Designing a minibinder against a Roadblock/LAMTOR2 domain protein

The target is a Roadblock/LAMTOR2 domain-containing protein from Marchantiales, or possibly one domain of it: MADAPPAAPDGTPAAPAPKPPKPLPRRESQRDRDRVQRNSLSEVEETIKRIGSHRGIVGVLIANGDGIPLKSTLDDQTTLKYAAFITPLAHRAKTITKSHDAKDELTLLRIRTRTNEIIVTSDRDFYLIVAQKTSFLD

The starting design is a helical minibinder of 73 residues: MSEKEFNKWMDRILKILVTALLDPGFPDDFIEDKRRLLRWLVKLMMATPEEREEIIKEPEVFVDEVERKLEEQ

Computed backbone of the complex, before any changes:
Amino acid sequence: MADAPPAAPDGTPAAPAPKPPKPLPRRESQRDRDRVQRNSLSEVEETIKRIGSHRGIVGVLIANGDGIPLKSTLDDQTTLKYAAFITPLAHRAKTITKSHDAKDELTLLRIRTRTNEIIVTSDRDFYLIVAQKTSFLD
Amino acid sequence: MSEKEFNKWMDRILKILVTALLDPGFPDDFIEDKRRLLRWLVKLMMATPEEREEIIKEPEVFVDEVERKLEEQ
Repeated sequence: MADAPPAAPDGTPAAPAPKPPKPLPRRESQRDRDRVQRNSLSEVEETIKRIGSHRGIVGVLIANGDGIPLKSTLDDQTTLKYAAFITPLAHRAKTITKSHDAKDELTLLRIRTRTNEIIVTSDRDFYLIVAQKTSFLD
Repeated sequence: MSEKEFNKWMDRILKILVTALLDPGFPDDFIEDKRRLLRWLVKLMMATPEEREEIIKEPEVFVDEVERKLEEQ
């Protein structure tokens, strides 16, 4: 009496694609999070527009030290540009201030161009960046 | 806390920060207030709804005081 083991399957046929994973989480949970975030920015944007009608504010942006935007009233392309270019500049200004006098500290950075002034302040690795039209600076 | 109340706090803190930044006479005694407000704003932005209630308790008196300082400029 031979115990024939069950034939091993060839074991290595192209495994069918694995069964799909459990159904994906409903897209609604991801959209709900995104929509809530956008609604909060919308109300901040309305506050900025009210202030901006009297002060020439073009936009407000919060970014971290890696140049990653956290909140912005600006369009996505402008947000990415400002976050990517302004935060390293502000970081350098902070370093220069400390190199000059270790007890000193950068409190405000203003970059004035013909059309805008960009005003930057920070705490630790977080930057608040405000853009204002230059015509309202006088 | 409700979304309405959360947005009201976010608007309030952001208005203070932006108003102070646009003031050319940015006072020295506002430097620490600015840091705390920005730190608090970031905490609120990153918080879950459950965390928001606890975060709000910490700065309420502080925010009132900073608003008075800015009005006196």

The site is a hydrophobic patch formed by target strand residues, including Val60, Ile62, Ile119, Leu128 and Val130, and a helix carrying Val44, Ile48 and Ile51. Charged target residues such as Glu43, Arg50, Lys71, Glu105 and Asp123 surround it. The binder lays its first two helices across this surface.

All structures and effects on binding described here come from a prediction model, with no laboratory measurement behind them. Substitutions are always in the binder, and each mutant is compared with the reference, the best design up to that point.

What happens when Leu22Val, Pro27Ala and Arg35Asn are made together? Leu22 packs against target Arg55, Ile57 and Gln132, Pro27 has no stable partner, and Arg35 forms a salt bridge with target Glu105. The mutant ranks better and becomes the reference. Val22 keeps Ile57 and Gln132, Ala27 stays free, Asn35 gives up the bridge, and binder Val18 gains target Val130. A smaller residue at 22 may let the first helix settle, though no substitution can be credited separately.

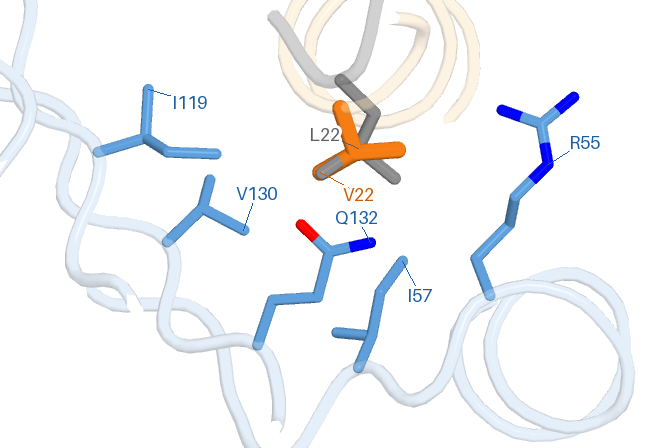
Leu22Val near target Arg55, Ile57 and Gln132, with the old side chain gray, the new one orange and target residues blue. In every panel, a dashed line is a polar contact in that particular model; the discussion ignores those that don't recur across predictions.

How does Val42Ile fare, where the valine in the second helix rests on target Phe126? Predicted binding is essentially unchanged, and the reference stays. Isoleucine meets the same ring, so its extra carbon seems to add little.

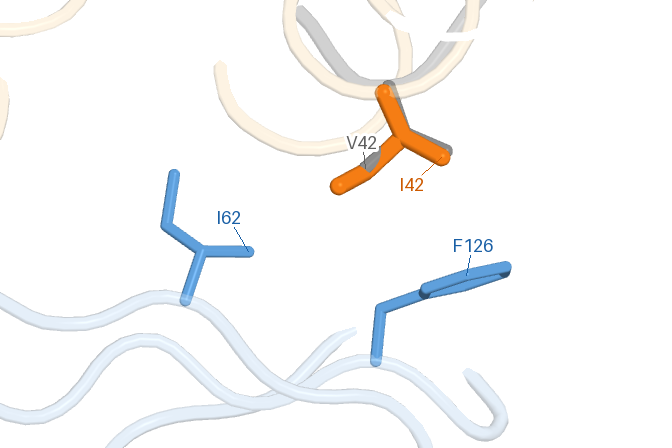
Val42Ile beside target Ile62 and Phe126.

What follows from pairing Val18Ile with Arg39Ala? Val18 sits against target Val60 and Val130, while Arg39 bridges to target Asp123 and lies against the like-charged Arg124. The result is a predicted loss, and the pair is dropped. Ile18 keeps only Val60, and Ala39 hardly reaches the target. A poorer fit at 18, the missing salt bridge, or both could be responsible.

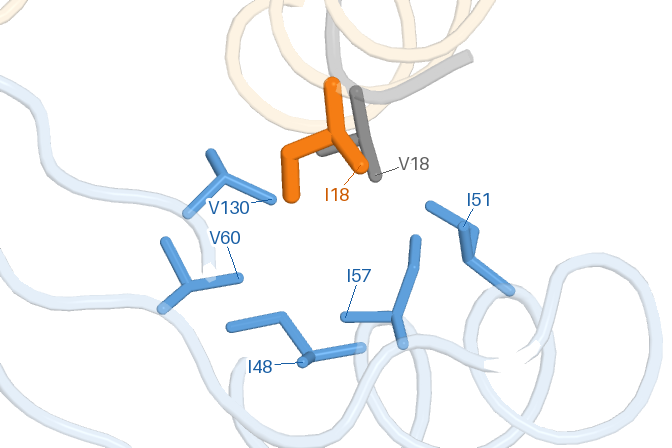
Val18Ile among target Ile48, Val60 and Val130.

Thr19 in the first helix only grazes target Ile51, so what does Thr19Leu do? This mutant ranks worse and is set aside. Leucine does pack against Ile51, but the binder shifts, and the same helix loses packing against target Glu43, Val44 and Thr47. The larger side chain apparently gains a local contact at the expense of the helix's overall seating.

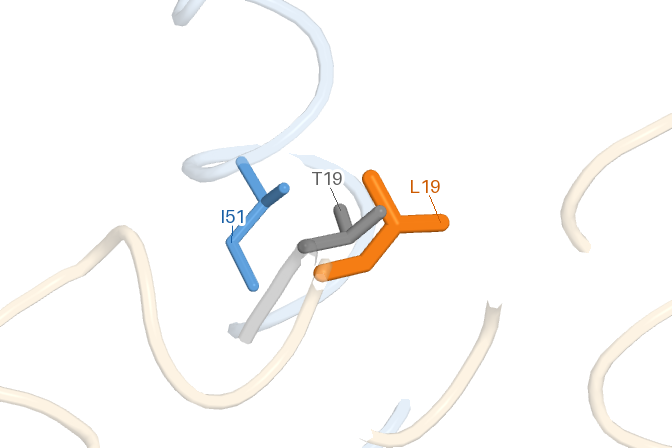
Thr19Leu next to target Ile51, with the old binder laid onto the new pose.

What comes of combining Asn7Ala, Leu21Phe, Ile31Met and Val42Ile? Asn7 brushes target Glu43, and Ile31 and Val42 rest on target Thr107 and Phe126, respectively. Leu21 lies against target Thr121 and Leu128, its backbone hydrogen-bonded to Arg110. Predicted binding is greatly reduced, and the mutant is discarded. The model cannot place it with confidence. Val42Ile was neutral alone, so suspicion falls on the others, perhaps most on a bulky ring at the central position 21.

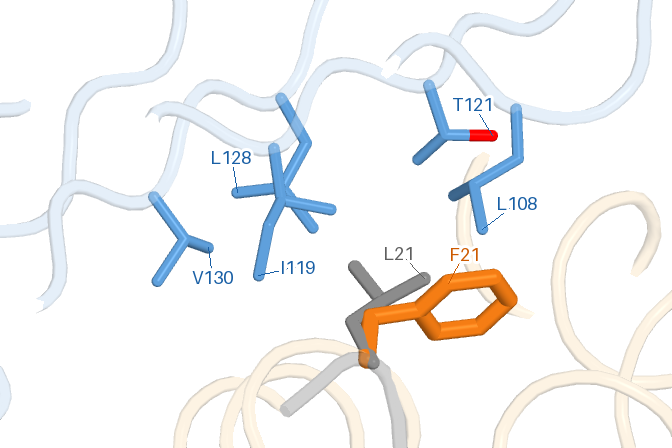
Leu21Phe laid onto the earlier pose, near target Ile119, Thr121 and Leu128.

Lys34 in the second helix hydrogen-bonds to target Thr121 and the backbone of Ser122; what is the effect of Lys34Ile? It is computed to be favorable and is carried forward. Ile34 itself makes only glancing contact with Thr121, but the pose shifts. Binder Leu21 gains target Ile119 and Val130 while losing its bond to Arg110, and binder Asn35 now bonds to Thr121. Removing the long, charged lysine probably lets the binder sit more snugly on the hydrophobic strands.

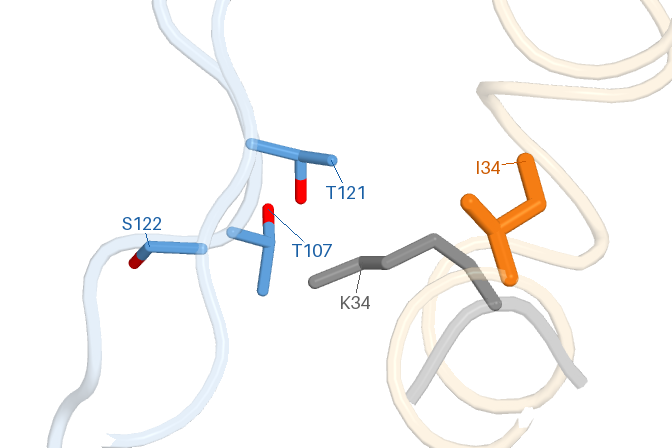
Lys34Ile near target Thr107, Thr121 and Ser122.

How does the new reference respond to Asn35Arg with Met46Gln? Asn35 holds that hydrogen bond to target Thr121, and Met46 has no lasting contact. The pair brings a predicted gain, and both are kept. The restored Arg35 bridges to target Glu105, lies along Thr107 and bonds to the Ser122 backbone, while Gln46 packs against target Phe126. Either could help, and the result suggests that the earlier mutant carrying Arg35Asn may have owed its gain to its other substitutions.

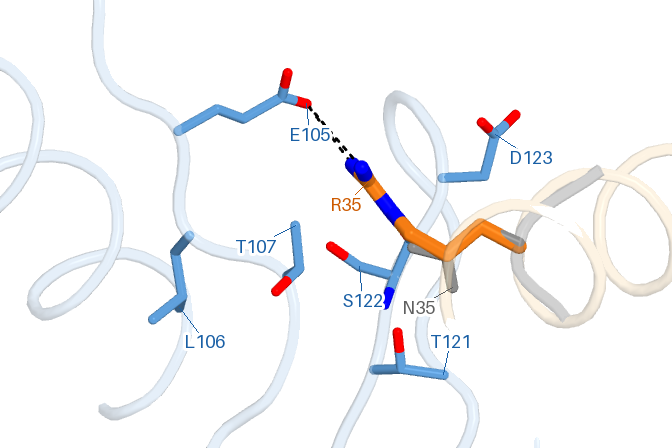
Asn35Arg near target Glu105, Thr107 and Ser122.

What about Pro24Tyr, at a proline early in the second helix that just reaches target Arg110? The mutant ranks worse, so proline stays. Tyrosine finds no steady partner, and the contacts do not explain the loss. Proline's rigid backbone may help shape the start of this helix.

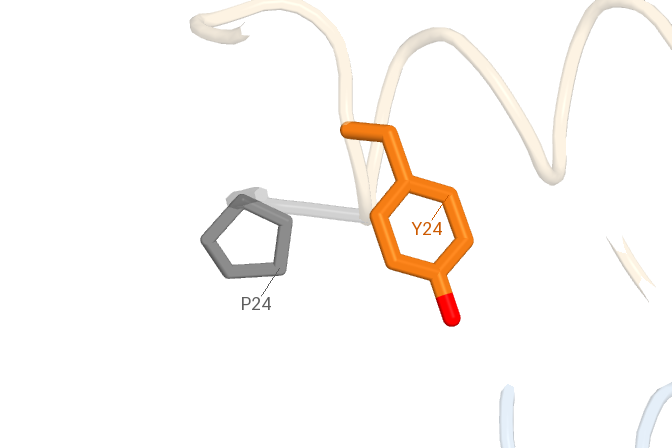
Pro24Tyr, with the old binder laid onto the new pose and no target residue close enough to draw.

What results from Ser2Thr, Met10Glu, Asp11Asn and Lys15Gly together? Ser2 and Met10 have no stable partners. Asp11 bonds to the backbone of target Val44 but sits near the like-charged Glu43, and Lys15 lies against target Thr47 and Ile51. Predicted binding is improved, and this becomes the reference. Glu10 bridges to target Lys71, Asn11 hydrogen-bonds to target Asn39 and Glu43, and Thr2 remains free. Gly15 scarcely touches the target helix, while binder Val18 and Thr19 gain its Ile48 and Ile51, respectively. Better charge matching and a closer approach are both plausible, but neither is isolated.

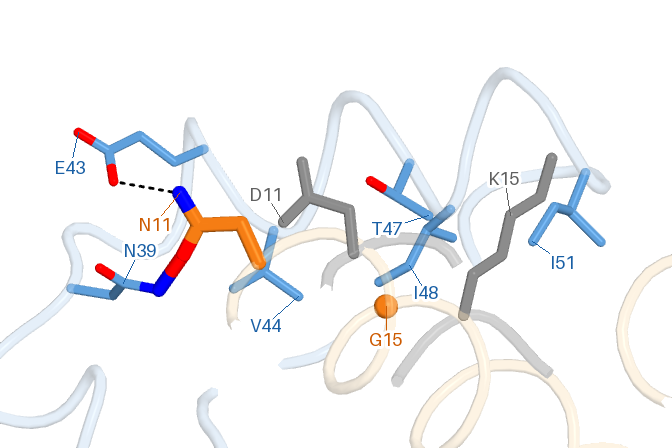
Asp11Asn and Lys15Gly facing target Asn39, Glu43, Thr47 and Ile51.

Where do Phe6Leu, Thr19Phe, Leu21Glu and Leu70Ile lead? Phe6 has no steady contact, binder Thr19 and Leu70 both touch target Ile51, and Leu21 nestles among target Leu108, Ile119, Thr121, Leu128 and Val130. The mutant ranks far worse and is not kept. No reliable complex is predicted. Burying a charge at 21 is a likely cause, although a large ring at 19 or the other substitutions may contribute.

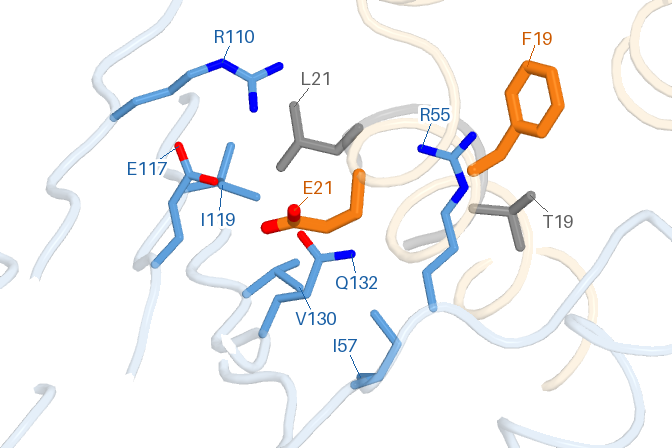
Leu21Glu and Thr19Phe laid onto the earlier pose, near target Ile57, Ile119 and Val130.

Does Asn7Glu matter, given that Asn7 now has no steady partner? The mutant ranks about the same and is not adopted. Glutamate merely skims target Gln37, which suggests a position on the fringe of the interface.

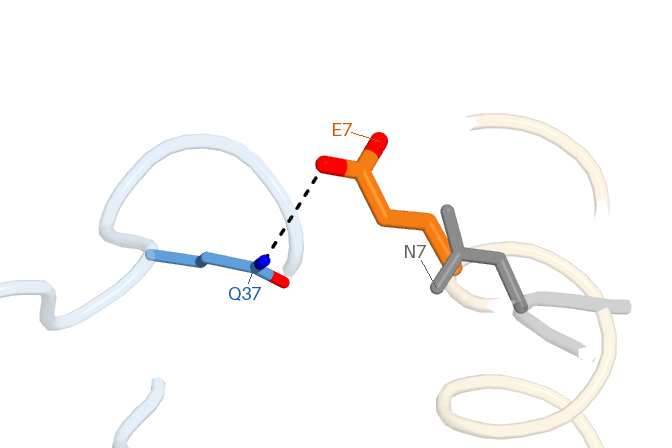
Asn7Glu near target Gln37.

How do Glu10Leu, Thr19Gly and Leu21Tyr perform as a set? Glu10 pairs with target Lys71, Thr19 rests on target Ile51, and Leu21 occupies the hydrophobic patch on the strands. There is a large predicted loss, and the reference stands. Leu10 loses Lys71, and Gly19 hardly meets Ile51. Tyr21 keeps most of leucine's partners and hydrogen-bonds to Thr121, but binder Val18 and Val22 both lose target Val130. The ring may crowd its neighbors away, while the lost bridge and a second helix-loosening glycine could add to the cost.

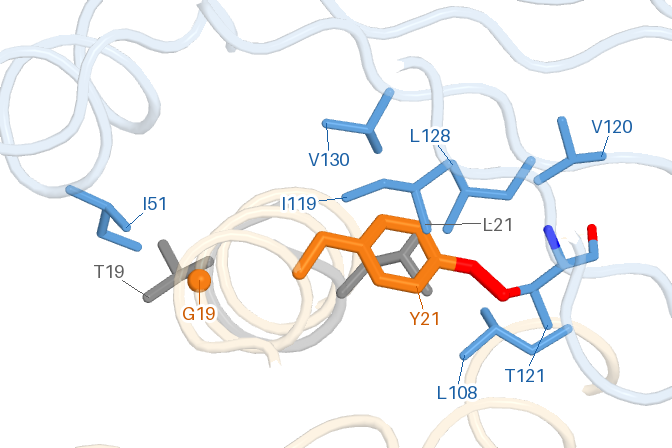
Leu21Tyr and Thr19Gly near target Ile51, Thr121, Leu128 and Val130.

What does Lys8Arg do at a first-helix position with no stable target contact? Predicted binding is about unchanged, so lysine is retained. Arginine keeps the positive charge and likewise finds no partner.

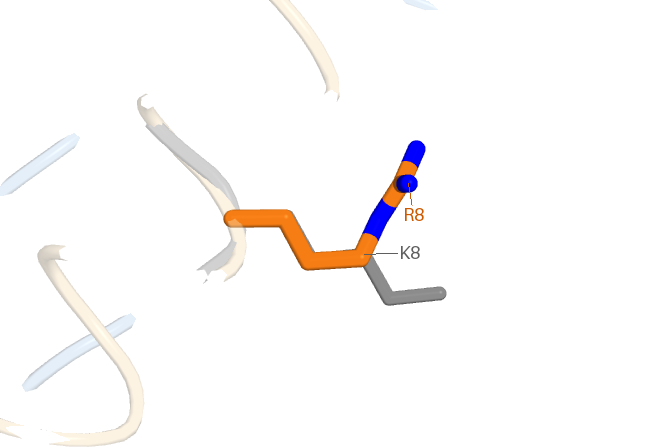
Lys8Arg, with the old binder laid onto the new pose and no target residue close enough to draw.

And what if Asn7Glu and Lys8Arg, both at residues without steady contacts, are combined? The pair is computed to be neutral and is not carried forward. Neither new side chain holds on to the target, consistent with their separate results.

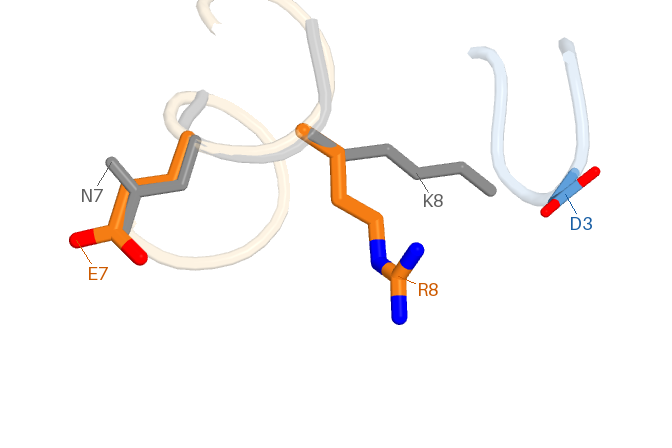
Asn7Glu and Lys8Arg near target Asp3, with the old binder laid onto the new pose.

What is the effect of Thr19Ala with Glu60Ala? Thr19 touches target Ile51, while Glu60 in the third helix has no regular partner. The mutant ranks level with the reference, which is retained. Ala19 still reaches Ile51, and Ala60 remains free. A small side chain seems sufficient at 19, with no evident need for threonine's hydroxyl.

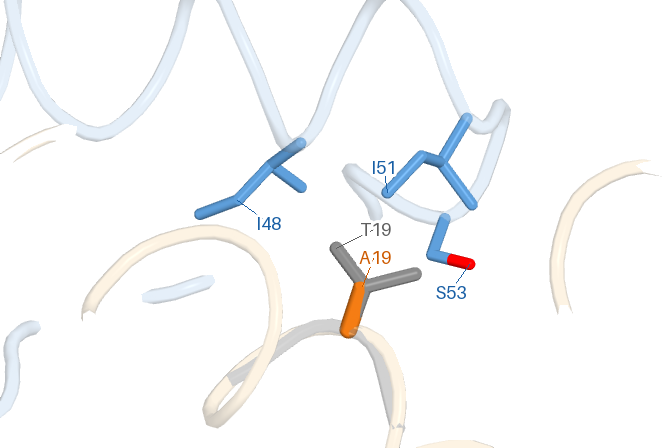
Thr19Ala near target Ile48, Ile51 and Ser53.

How does Gln73Asn turn out, at the binder's C-terminus, where glutamine has no steady target contact? There is no appreciable predicted gain or loss, and glutamine stays. The shorter amide also lacks a partner, which probably explains the indifference.

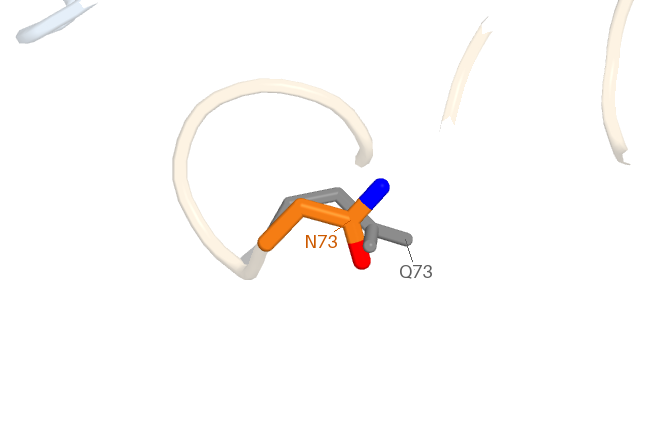
Gln73Asn, with no target residue close enough to draw.

The best design overall carries Ser2Thr, Met10Glu, Asp11Asn, Lys15Gly, Leu22Val, Pro27Ala, Lys34Ile and Met46Gln, with Arg35 restored. It ranks far better than the start, and its interface is predicted with confidence: MTEKEFNKWENRILGILVTALVDPGFADDFIEDIRRLLRWLVKLMQATPEEREEIIKEPEVFVDEVERKLEEQ

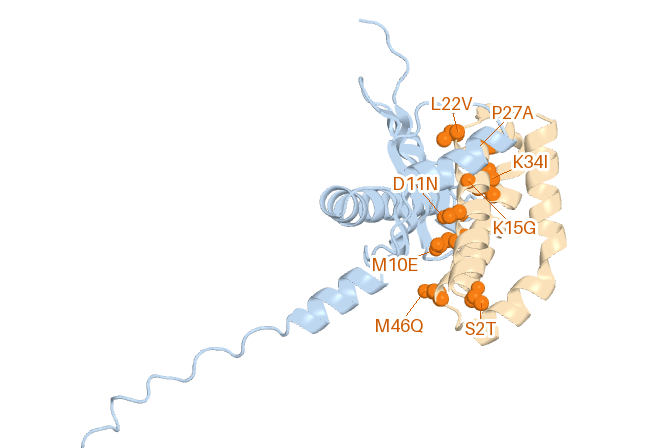
The final complex, with the target pale blue, the binder pale orange and side chains that differ from the start as orange spheres.

The predictions favor a binder that covers the target's hydrophobic patch with modest aliphatic side chains. Binder Leu14, Leu17, Val18, Leu21, Val22 and Leu38 carry this core, with Ile31 on target Leu108 and valine or isoleucine at 42 on target Phe126. Facing the target helix, the favored design has glycine at 15, and threonine or alanine serves at 19. At 34, isoleucine is preferred to lysine.

Around the rim, the predictions favor complementary polar groups, though these were not tested singly. Binder Glu10 meets target Lys71, neutral Asn11 meets target Glu43, binder Arg35 and Arg39 meet target Glu105 and Asp123, and binder Glu67 and Glu71 meet target Arg50. Positions 7, 8 and 73 appear to offer little. The changes to avoid are added bulk at 19, tyrosine in place of Pro24 and, judging only from combined mutants, an aromatic or charged replacement for Leu21.